A glutamate on a strand, with a phenylalanine and a leucine nearby, marks the site of interest on the target, a thioesterase domain-containing protein from Pseudomonadota. The binder is a nanobody, numbered sequentially along its chain. Every structure and binding effect here is computed, not measured.

Target sequence: MSERFFEAIAAGKLPPPECAKTLGLEIIAYDLDAHTVELGFDGKPEFANPIGIVQGGFLSAMLDDCMGLASATMMNVGEFAPTLALNVQFHRPAKIGKLKGFGRVTMRGKEIFHLAGELFQDDKLVATANATSLFRKIAL

Starting binder: QVQLQESGGGLVQPGGSLRLSCAASGSIISNFLLGWYRQPPGKQREWVATIGVFGFTRYADSVKGRFAISRDNAKNTVYLQMNDLKPEDTAVYYCNADRFDSDSWGQGTQVTVSS

The predicted pose of the binder on its target:
Amino acid sequence: MSERFFEAIAAGKLPPPECAKTLGLEIIAYDLDAHTVELGFDGKPEFANPIGIVQGGFLSAMLDDCMGLASATMMNVGEFAPTLALNVQFHRPAKIGKLKGFGRVTMRGKEIFHLAGELFQDDKLVATANATSLFRKIAL
Amino acid sequence: QVQLQESGGGLVQPGGSLRLSCAASGSIISNFLLGWYRQPPGKQREWVATIGVFGFTRYADSVKGRFAISRDNAKNTVYLQMNDLKPEDTAVYYCNADRFDSDSWGQGTQVTVSS
């Protein structure tokens, strides 16, 4: 029986990807039954535009991670789900500092995950997203 | 400008339940962060729960597992289901609708938990 993705993470078997290090990704909590995740992120100074606001592209990457890890609650090691569409709405500017994000699988079709995410700073809503991704197994 | 009106408060015995409602008018609240706060007697207002645009919920530690926030955008309303109520839950409960350009509060509804 294949090892579950989050079991492998808990056992220290999966090194964080470089993009997760860049974004300061921290797994705070997850729910394997509700298919949700809660993540921390760093809004680093190098992400800021000329007026000191974290650029939306970096916020979008954080939300993509939230939704991607939410899909991983339904996957084994060796399975992945590349994003097909990512739609982001920005509600409030984000400043340099910590952010908290949430991801959830809203529906799973035959091969397509439907996902939602929200991103917060200082308990205020910064951005929301929905996404679709394509379930695949690695064929090496 | 969003106008908020709470209802559903009252007197209840320890271990009882209440459901608070907050009806919004003047604007659609579907793109607001919605929340409940409370002010216990003689204390500062404190956060209880929030619910995001896509329904992600957060709770204060003191109410986790007992309270549930929900929203019904079609009715322009936010709810707080309060179960297993304790005397320390006694407070005036306020609903809040927050967006970067607007921060609106209701008038409050009294919840009293006593034996």

Each step makes one or two swaps in the binder and compares the result with the best design so far.

Problem: Is the Phe54Leu and Phe100Ser variant predicted to bind more tightly than the starting design?

Solution: No, predicted binding is essentially unchanged, so neither swap is kept. In CDR2, Leu54 retains the backbone hydrogen bonds to the target's Arg104 and Glu118 and still lies against Glu118 and Thr128, but loses Ala129. In CDR3, Phe100 rests on the target's Arg92, whereas Ser100 only grazes Arg92 and His91.

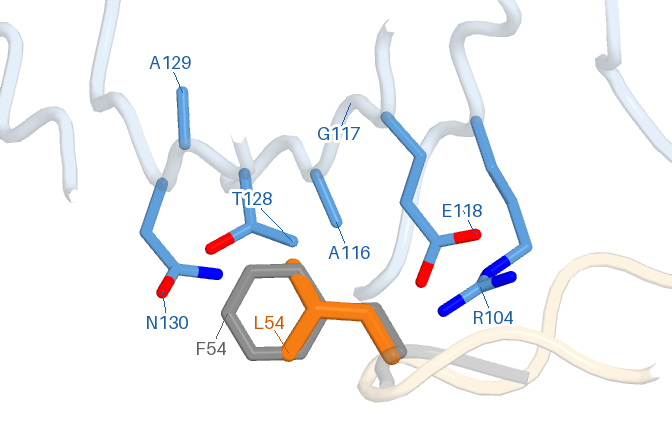
Phe54Leu near the target's Arg104, Glu118 and Thr128, with the old side chain gray, the new one orange and target residues blue. In every panel, a dashed line is a polar contact in that particular model; the text follows the consensus of the predictions, so the two can differ.

Problem: Estimate whether Phe54Tyr improves, impairs or maintains binding.

Solution: It likely maintains binding, and Phe54 stays. Tyrosine preserves the old contacts, touches the target's Ala116 and adds a hydrogen bond to its Asn130. That bond may only repay the cost of taking a hydroxyl out of water.

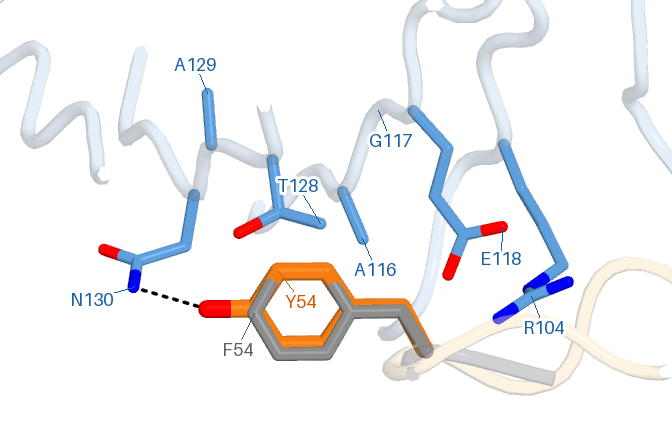
Phe54Tyr with the target's Ala116, Glu118, Thr128 and Asn130.

Problem: Is the Val53Lys variant expected to bind less well than the best design so far?

Solution: Yes, far less well in the prediction, and it is dropped. Val53 in CDR2 leans on the target's Leu125 while its backbone bonds to Glu118. With lysine, no reliable complex emerges. A long, charged side chain probably suits this nonpolar spot poorly.

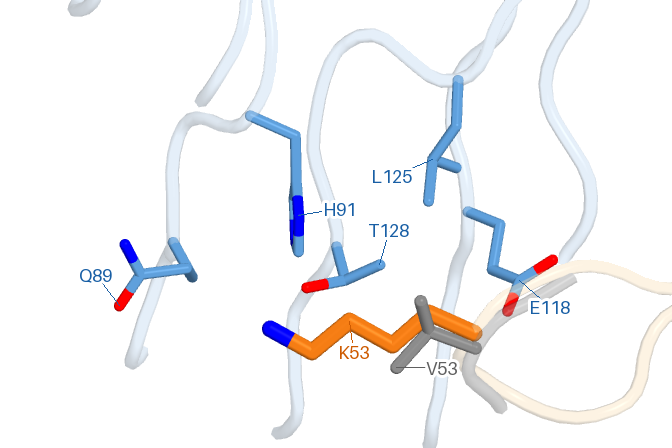
Val53Lys, laid onto the earlier design's pose, near the target's Glu118 and Leu125.

Problem: Should Arg58Asn be considered a predicted downgrade?

Solution: No, it is a lateral move and is not kept. Arg58 in CDR2 touches the target's Phe102 and forms a salt bridge with Asp123, but sits near the like-charged Lys100. Asn58 keeps the Phe102 contact, gives up the bridge and hydrogen-bonds to that lysine. Gain and loss seem to cancel.

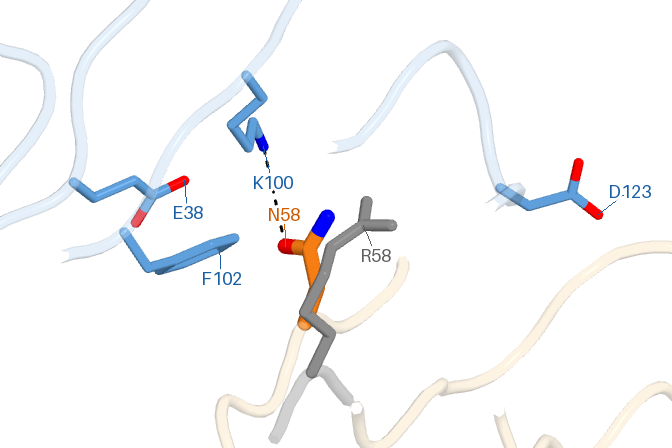
Arg58Asn with the target's Lys100, Phe102 and Asp123.

Problem: Do Phe54Pro and Phe100Asp together give tighter modelled binding?

Solution: No, it is far weaker, and both are discarded. The variant has no dependable placement. Proline lacks a backbone NH and could disrupt the bonds from position 54 to the target's Arg104 and Glu118. However, the ring against the target's Arg92 disappears too, so this step cannot assign blame.

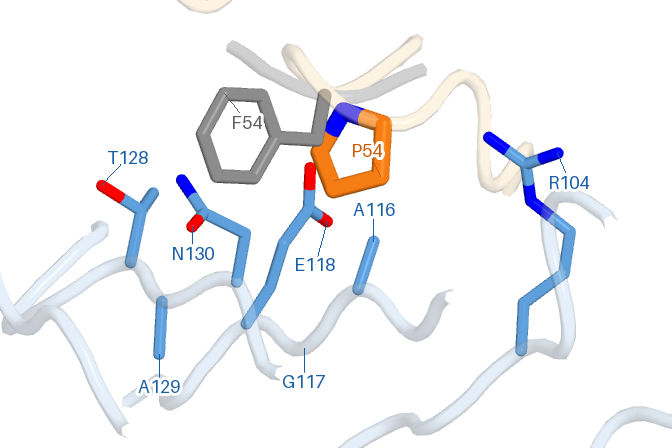
Phe54Pro with the target's Arg104, Glu118 and Thr128.

Problem: Will the target be bound less tightly after Asp98Gly?

Solution: Yes, much less tightly by prediction, so Asp98 stays. This CDR3 carboxylate forms salt bridges with the target's Arg92 and Lys124, and without it no convincing complex forms. Glycine likely leaves that positive patch short of a partner, and may also loosen the loop.

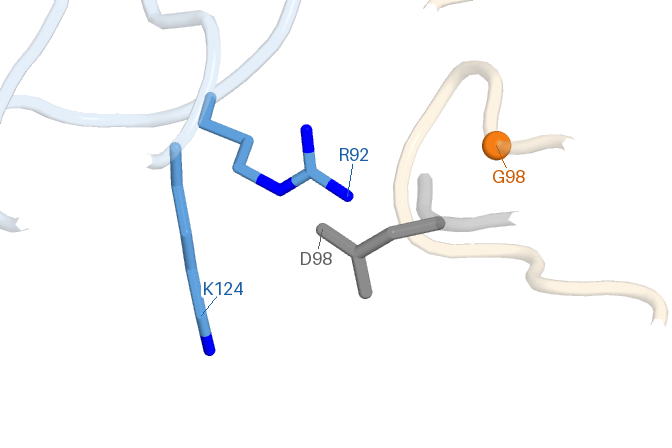
Asp98Gly with the target's Arg92 and Lys124.

Problem: Is the Gly52Tyr and Arg99Gly variant predicted to bind more tightly?

Solution: No, predicted binding is far weaker, and the pair is rejected. Gly52 in CDR2 only brushes the target's Glu118, as Arg99 in CDR3 does its Arg92. The variant finds no trustworthy fit. Tyrosine may lack room, or glycine may unsettle CDR3; the effects cannot be separated.

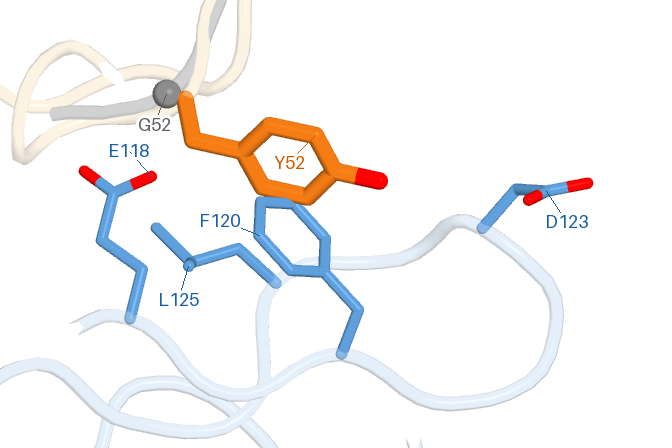
Gly52Tyr, laid onto the earlier design's pose, near the target's Glu118, Phe120 and Leu125.

Problem: Estimate whether Val53Ile with Asp101Gly improves, impairs or maintains binding.

Solution: The pair likely improves binding, and this becomes the best design so far. Ile53 keeps valine's contacts with the target's Glu118 and Leu125. In CDR3, Asp101 has no lasting contact, while Gly101 skims the target's His91 and Arg92.

The larger changes lie elsewhere. The binder's framework joins in, with Tyr37 hydrogen-bonding to the target's Asp123 and Lys124, and Trp47 resting against Asp123. Meanwhile Arg58 loses its salt bridge, Phe54 leaves the target's Ala129 and Phe56 leaves its Ala116. The binder seems to reseat itself, though neither swap can claim sole credit.

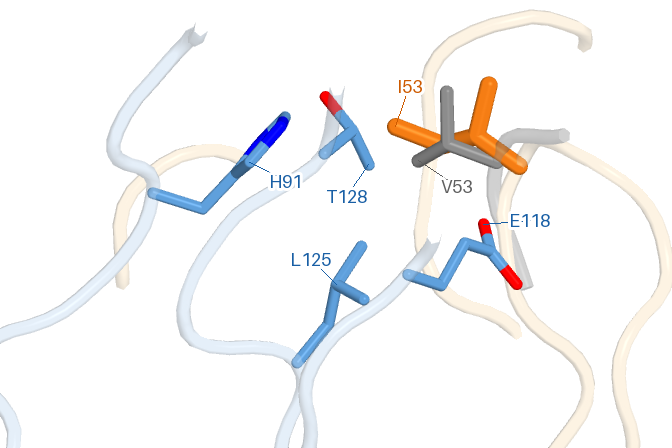
Val53Ile with the target's Glu118, Leu125 and Thr128.

Problem: Is Phe54Leu, made alone in this design, expected to bind less well?

Solution: Yes, far less well in the prediction, so Phe54 remains. Its ring now lies across the target's Ala116, Glu118, Thr128 and Asn130, and with leucine the complex cannot be placed with confidence. Leucine is tolerated alongside Phe100Ser in the starting design, so its effect evidently depends on context. Perhaps the reseated binder relies more on the broad ring.

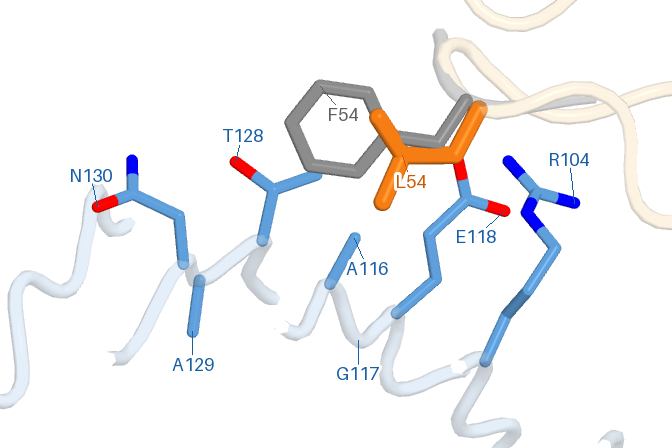
Phe54Leu with the target's Ala116, Glu118, Thr128 and Asn130.

Problem: Should Ile53His with Asp103Gln count as a predicted downgrade?

Solution: Yes, a large one, and neither is kept. No reliable binding arrangement remains. Histidine replaces a hydrocarbon beside the target's Leu125 with a polar ring, while glutamine removes the charge that pairs CDR3's Asp103 with the target's Lys124. Either could be responsible.

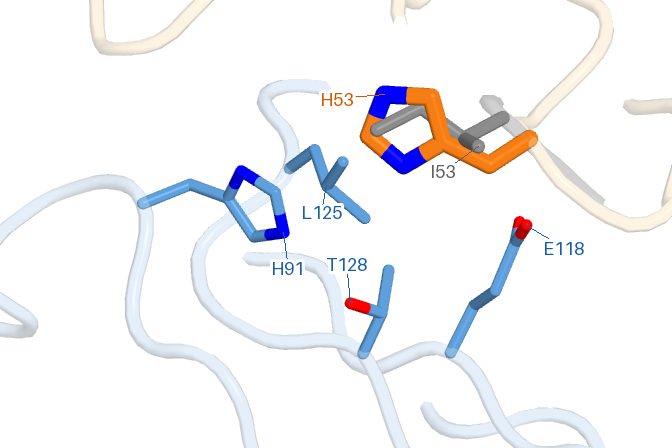
Ile53His with the target's His91, Glu118 and Leu125.

Problem: Does Phe100Asp on its own give tighter modelled binding?

Solution: No, it is about as tight, and Phe100 stays. The ring, now against the target's Gln89 and His91, gives way to a hydrogen bond with His91. This tolerance suggests that proline was the trouble in the earlier Phe54Pro pairing, although the background differs.

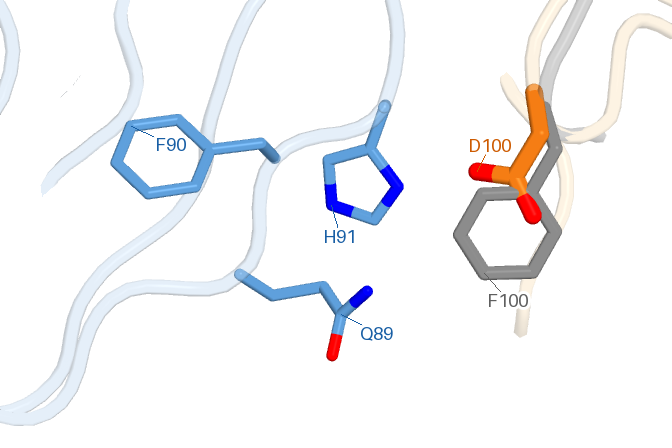
Phe100Asp with the target's Gln89, Phe90 and His91.

Problem: Will the target be bound less tightly after Arg58Met?

Solution: No, it is predicted to be bound more tightly, and Met58 is carried forward. Arg58 touches the target's Phe102 and Phe120 and bonds to the backbone of Asp122, but remains near the positive Lys100. Methionine keeps both aromatic contacts and lies against Asp123 without that repulsion. The binder's Thr50 loses side-on contact with the target's Asp123, and Asp98 its bridge to Lys124. Since uncharged asparagine brings no gain earlier, methionine's nonpolar fit probably matters too.

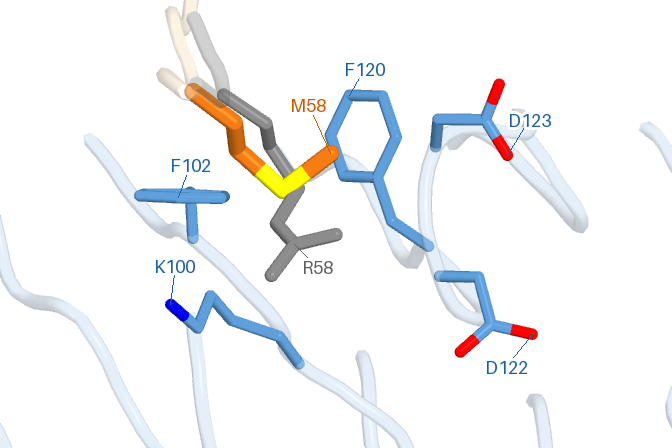
Arg58Met with the target's Lys100, Phe102, Phe120 and Asp123.

Problem: Is the Phe56Arg variant predicted to bind more tightly?

Solution: No, predicted binding is far weaker, so Phe56 stays. This CDR2 ring covers the target's Phe102, Gly103, Arg104, Gly117 and Glu118, with a backbone bond to Glu118. Arginine yields no credible complex. The target's glycines probably leave a flat floor suited to a ring, and its Arg104 may repel another positive charge.

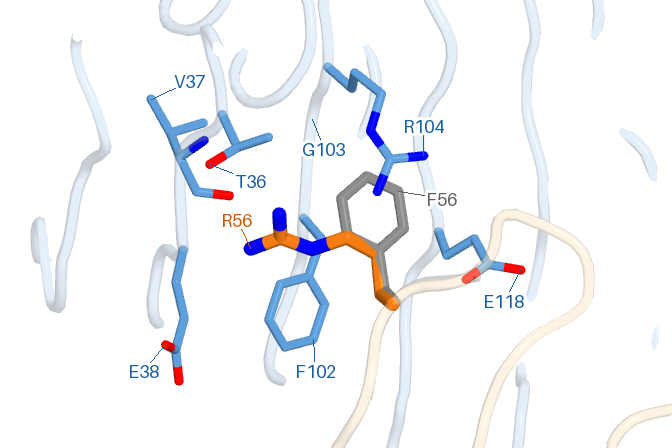
Phe56Arg, laid onto the earlier design's pose, near the target's Phe102, Gly103, Arg104 and Glu118.

Problem: Estimate whether Asp103Glu improves, impairs or maintains binding.

Solution: It likely improves binding and joins the best design so far. Asp103 forms a salt bridge with the target's Lys124 alone, whereas Glu103 pairs with both Lys124 and Arg92. The extra methylene apparently lets the same charge reach more of the positive patch.

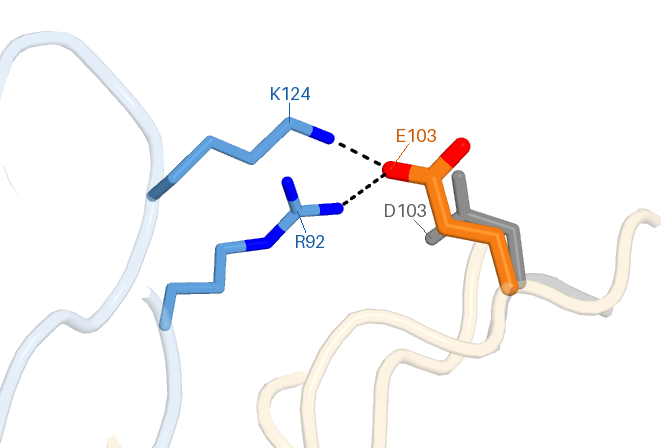
Asp103Glu with the target's Arg92 and Lys124.

Problem: Is the Phe100Gln variant expected to bind less well?

Solution: No, it is predicted to bind about as well, and it is not adopted. Gln100 stays against the target's His91 but loses Gln89, while the binder's Asp98 regains its bridge to Lys124. Together with the serine and aspartate results, this suggests that the ring is dispensable.

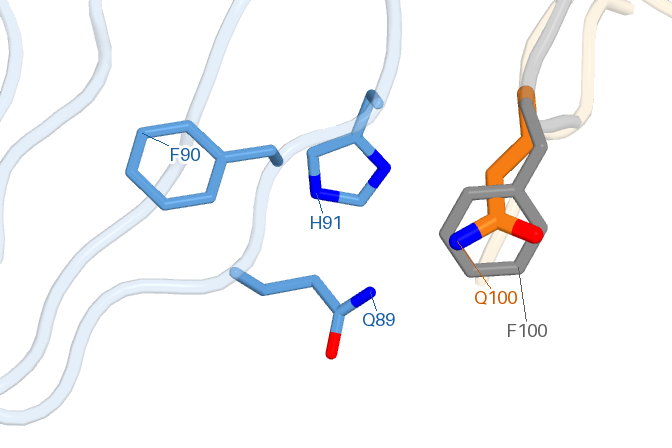
Phe100Gln with the target's Gln89, Phe90 and His91.

Problem: Should Leu33Ala be considered a predicted downgrade?

Solution: No, it is an upgrade, and Ala33 is kept. Leu33 in CDR1 touches the target's Lys124 and Leu125, and alanine touches only Leu125. Yet the binder's Thr50 now meets the target's Phe120, and Ile53 reaches its Thr128. Trimming the side chain may let CDR2 settle closer.

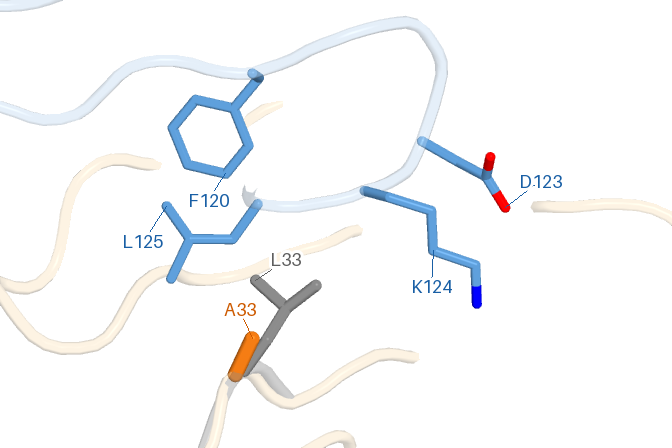
Leu33Ala with the target's Phe120, Lys124 and Leu125.

Problem: Does Gly101Arg give tighter modelled binding?

Solution: No, it is weaker, and Gly101 remains. Glycine lightly touches the target's His91 and Arg92, while arginine makes no lasting contact. The binder's Phe100 also loses the target's Gln89, and Glu103 its bridge to Arg92. Added bulk, positive charge or lost flexibility may displace CDR3.

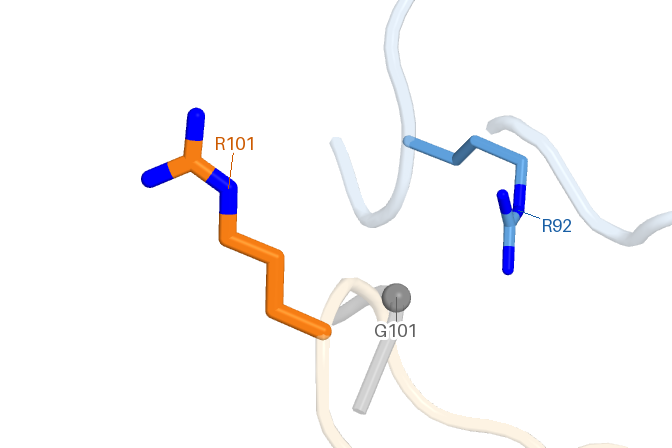
Gly101Arg near the target's Arg92.

Problem: Will the target be bound less tightly after Thr50Asn and Asp98Val?

Solution: Yes, far less tightly by prediction, and both are dropped. In CDR2, Asn50 keeps threonine's hydrogen bond to the backbone of the target's Asp123 but loses Phe120. Val98 has no stable contact in place of the salt bridge to the target's Arg92. The binder's Glu103 also loses Arg92, and Met58 loses Asp123. The earlier Asp98Gly result makes the missing carboxylate a suspect, but Asn50 may contribute.

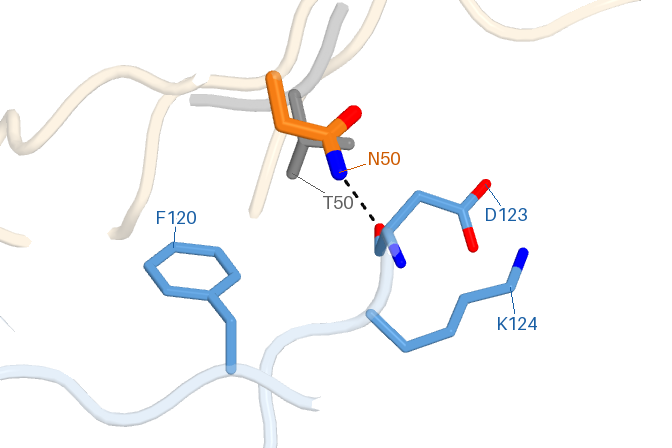
Thr50Asn with the target's Phe120, Asp123 and Lys124.

The best design overall carries Leu33Ala, Val53Ile, Arg58Met, Asp101Gly and Asp103Glu. It has a confidently modelled interface and is predicted to bind far better than the starting design.

Final binder: QVQLQESGGGLVQPGGSLRLSCAASGSIISNFALGWYRQPPGKQREWVATIGIFGFTMYADSVKGRFAISRDNAKNTVYLQMNDLKPEDTAVYYCNADRFGSESWGQGTQVTVSS

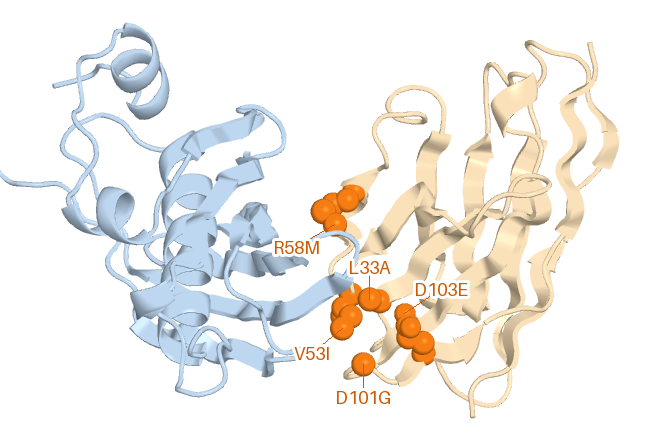
The final complex, with the target pale blue, the binder pale orange and side chains that differ from the start as orange spheres.

The predictions favor a CDR2 whose backbone bonds to the target's Glu118 and whose side chains cover the surrounding strands. That means a branched hydrocarbon at 53 against the target's Leu125, aromatic rings at 54 and 56, and methionine at 58 beside its Phe102 and Phe120. The binder's Tyr37, Trp47 and Thr50 hold the target's Asp123 loop.

In CDR3, the predictions favor aspartate at 98 and the longer glutamate at 103, facing the target's Arg92 and Lys124. Small residues suit binder positions 33 and 101, while 100 accepts varied side chains. They disfavor positive charge at 53, 56 or 101, removing the acid at 98, and shrinking the ring at 54 in the improved design. Proline at 54 and bulk at 52 are also suspect, though each is seen only alongside another swap.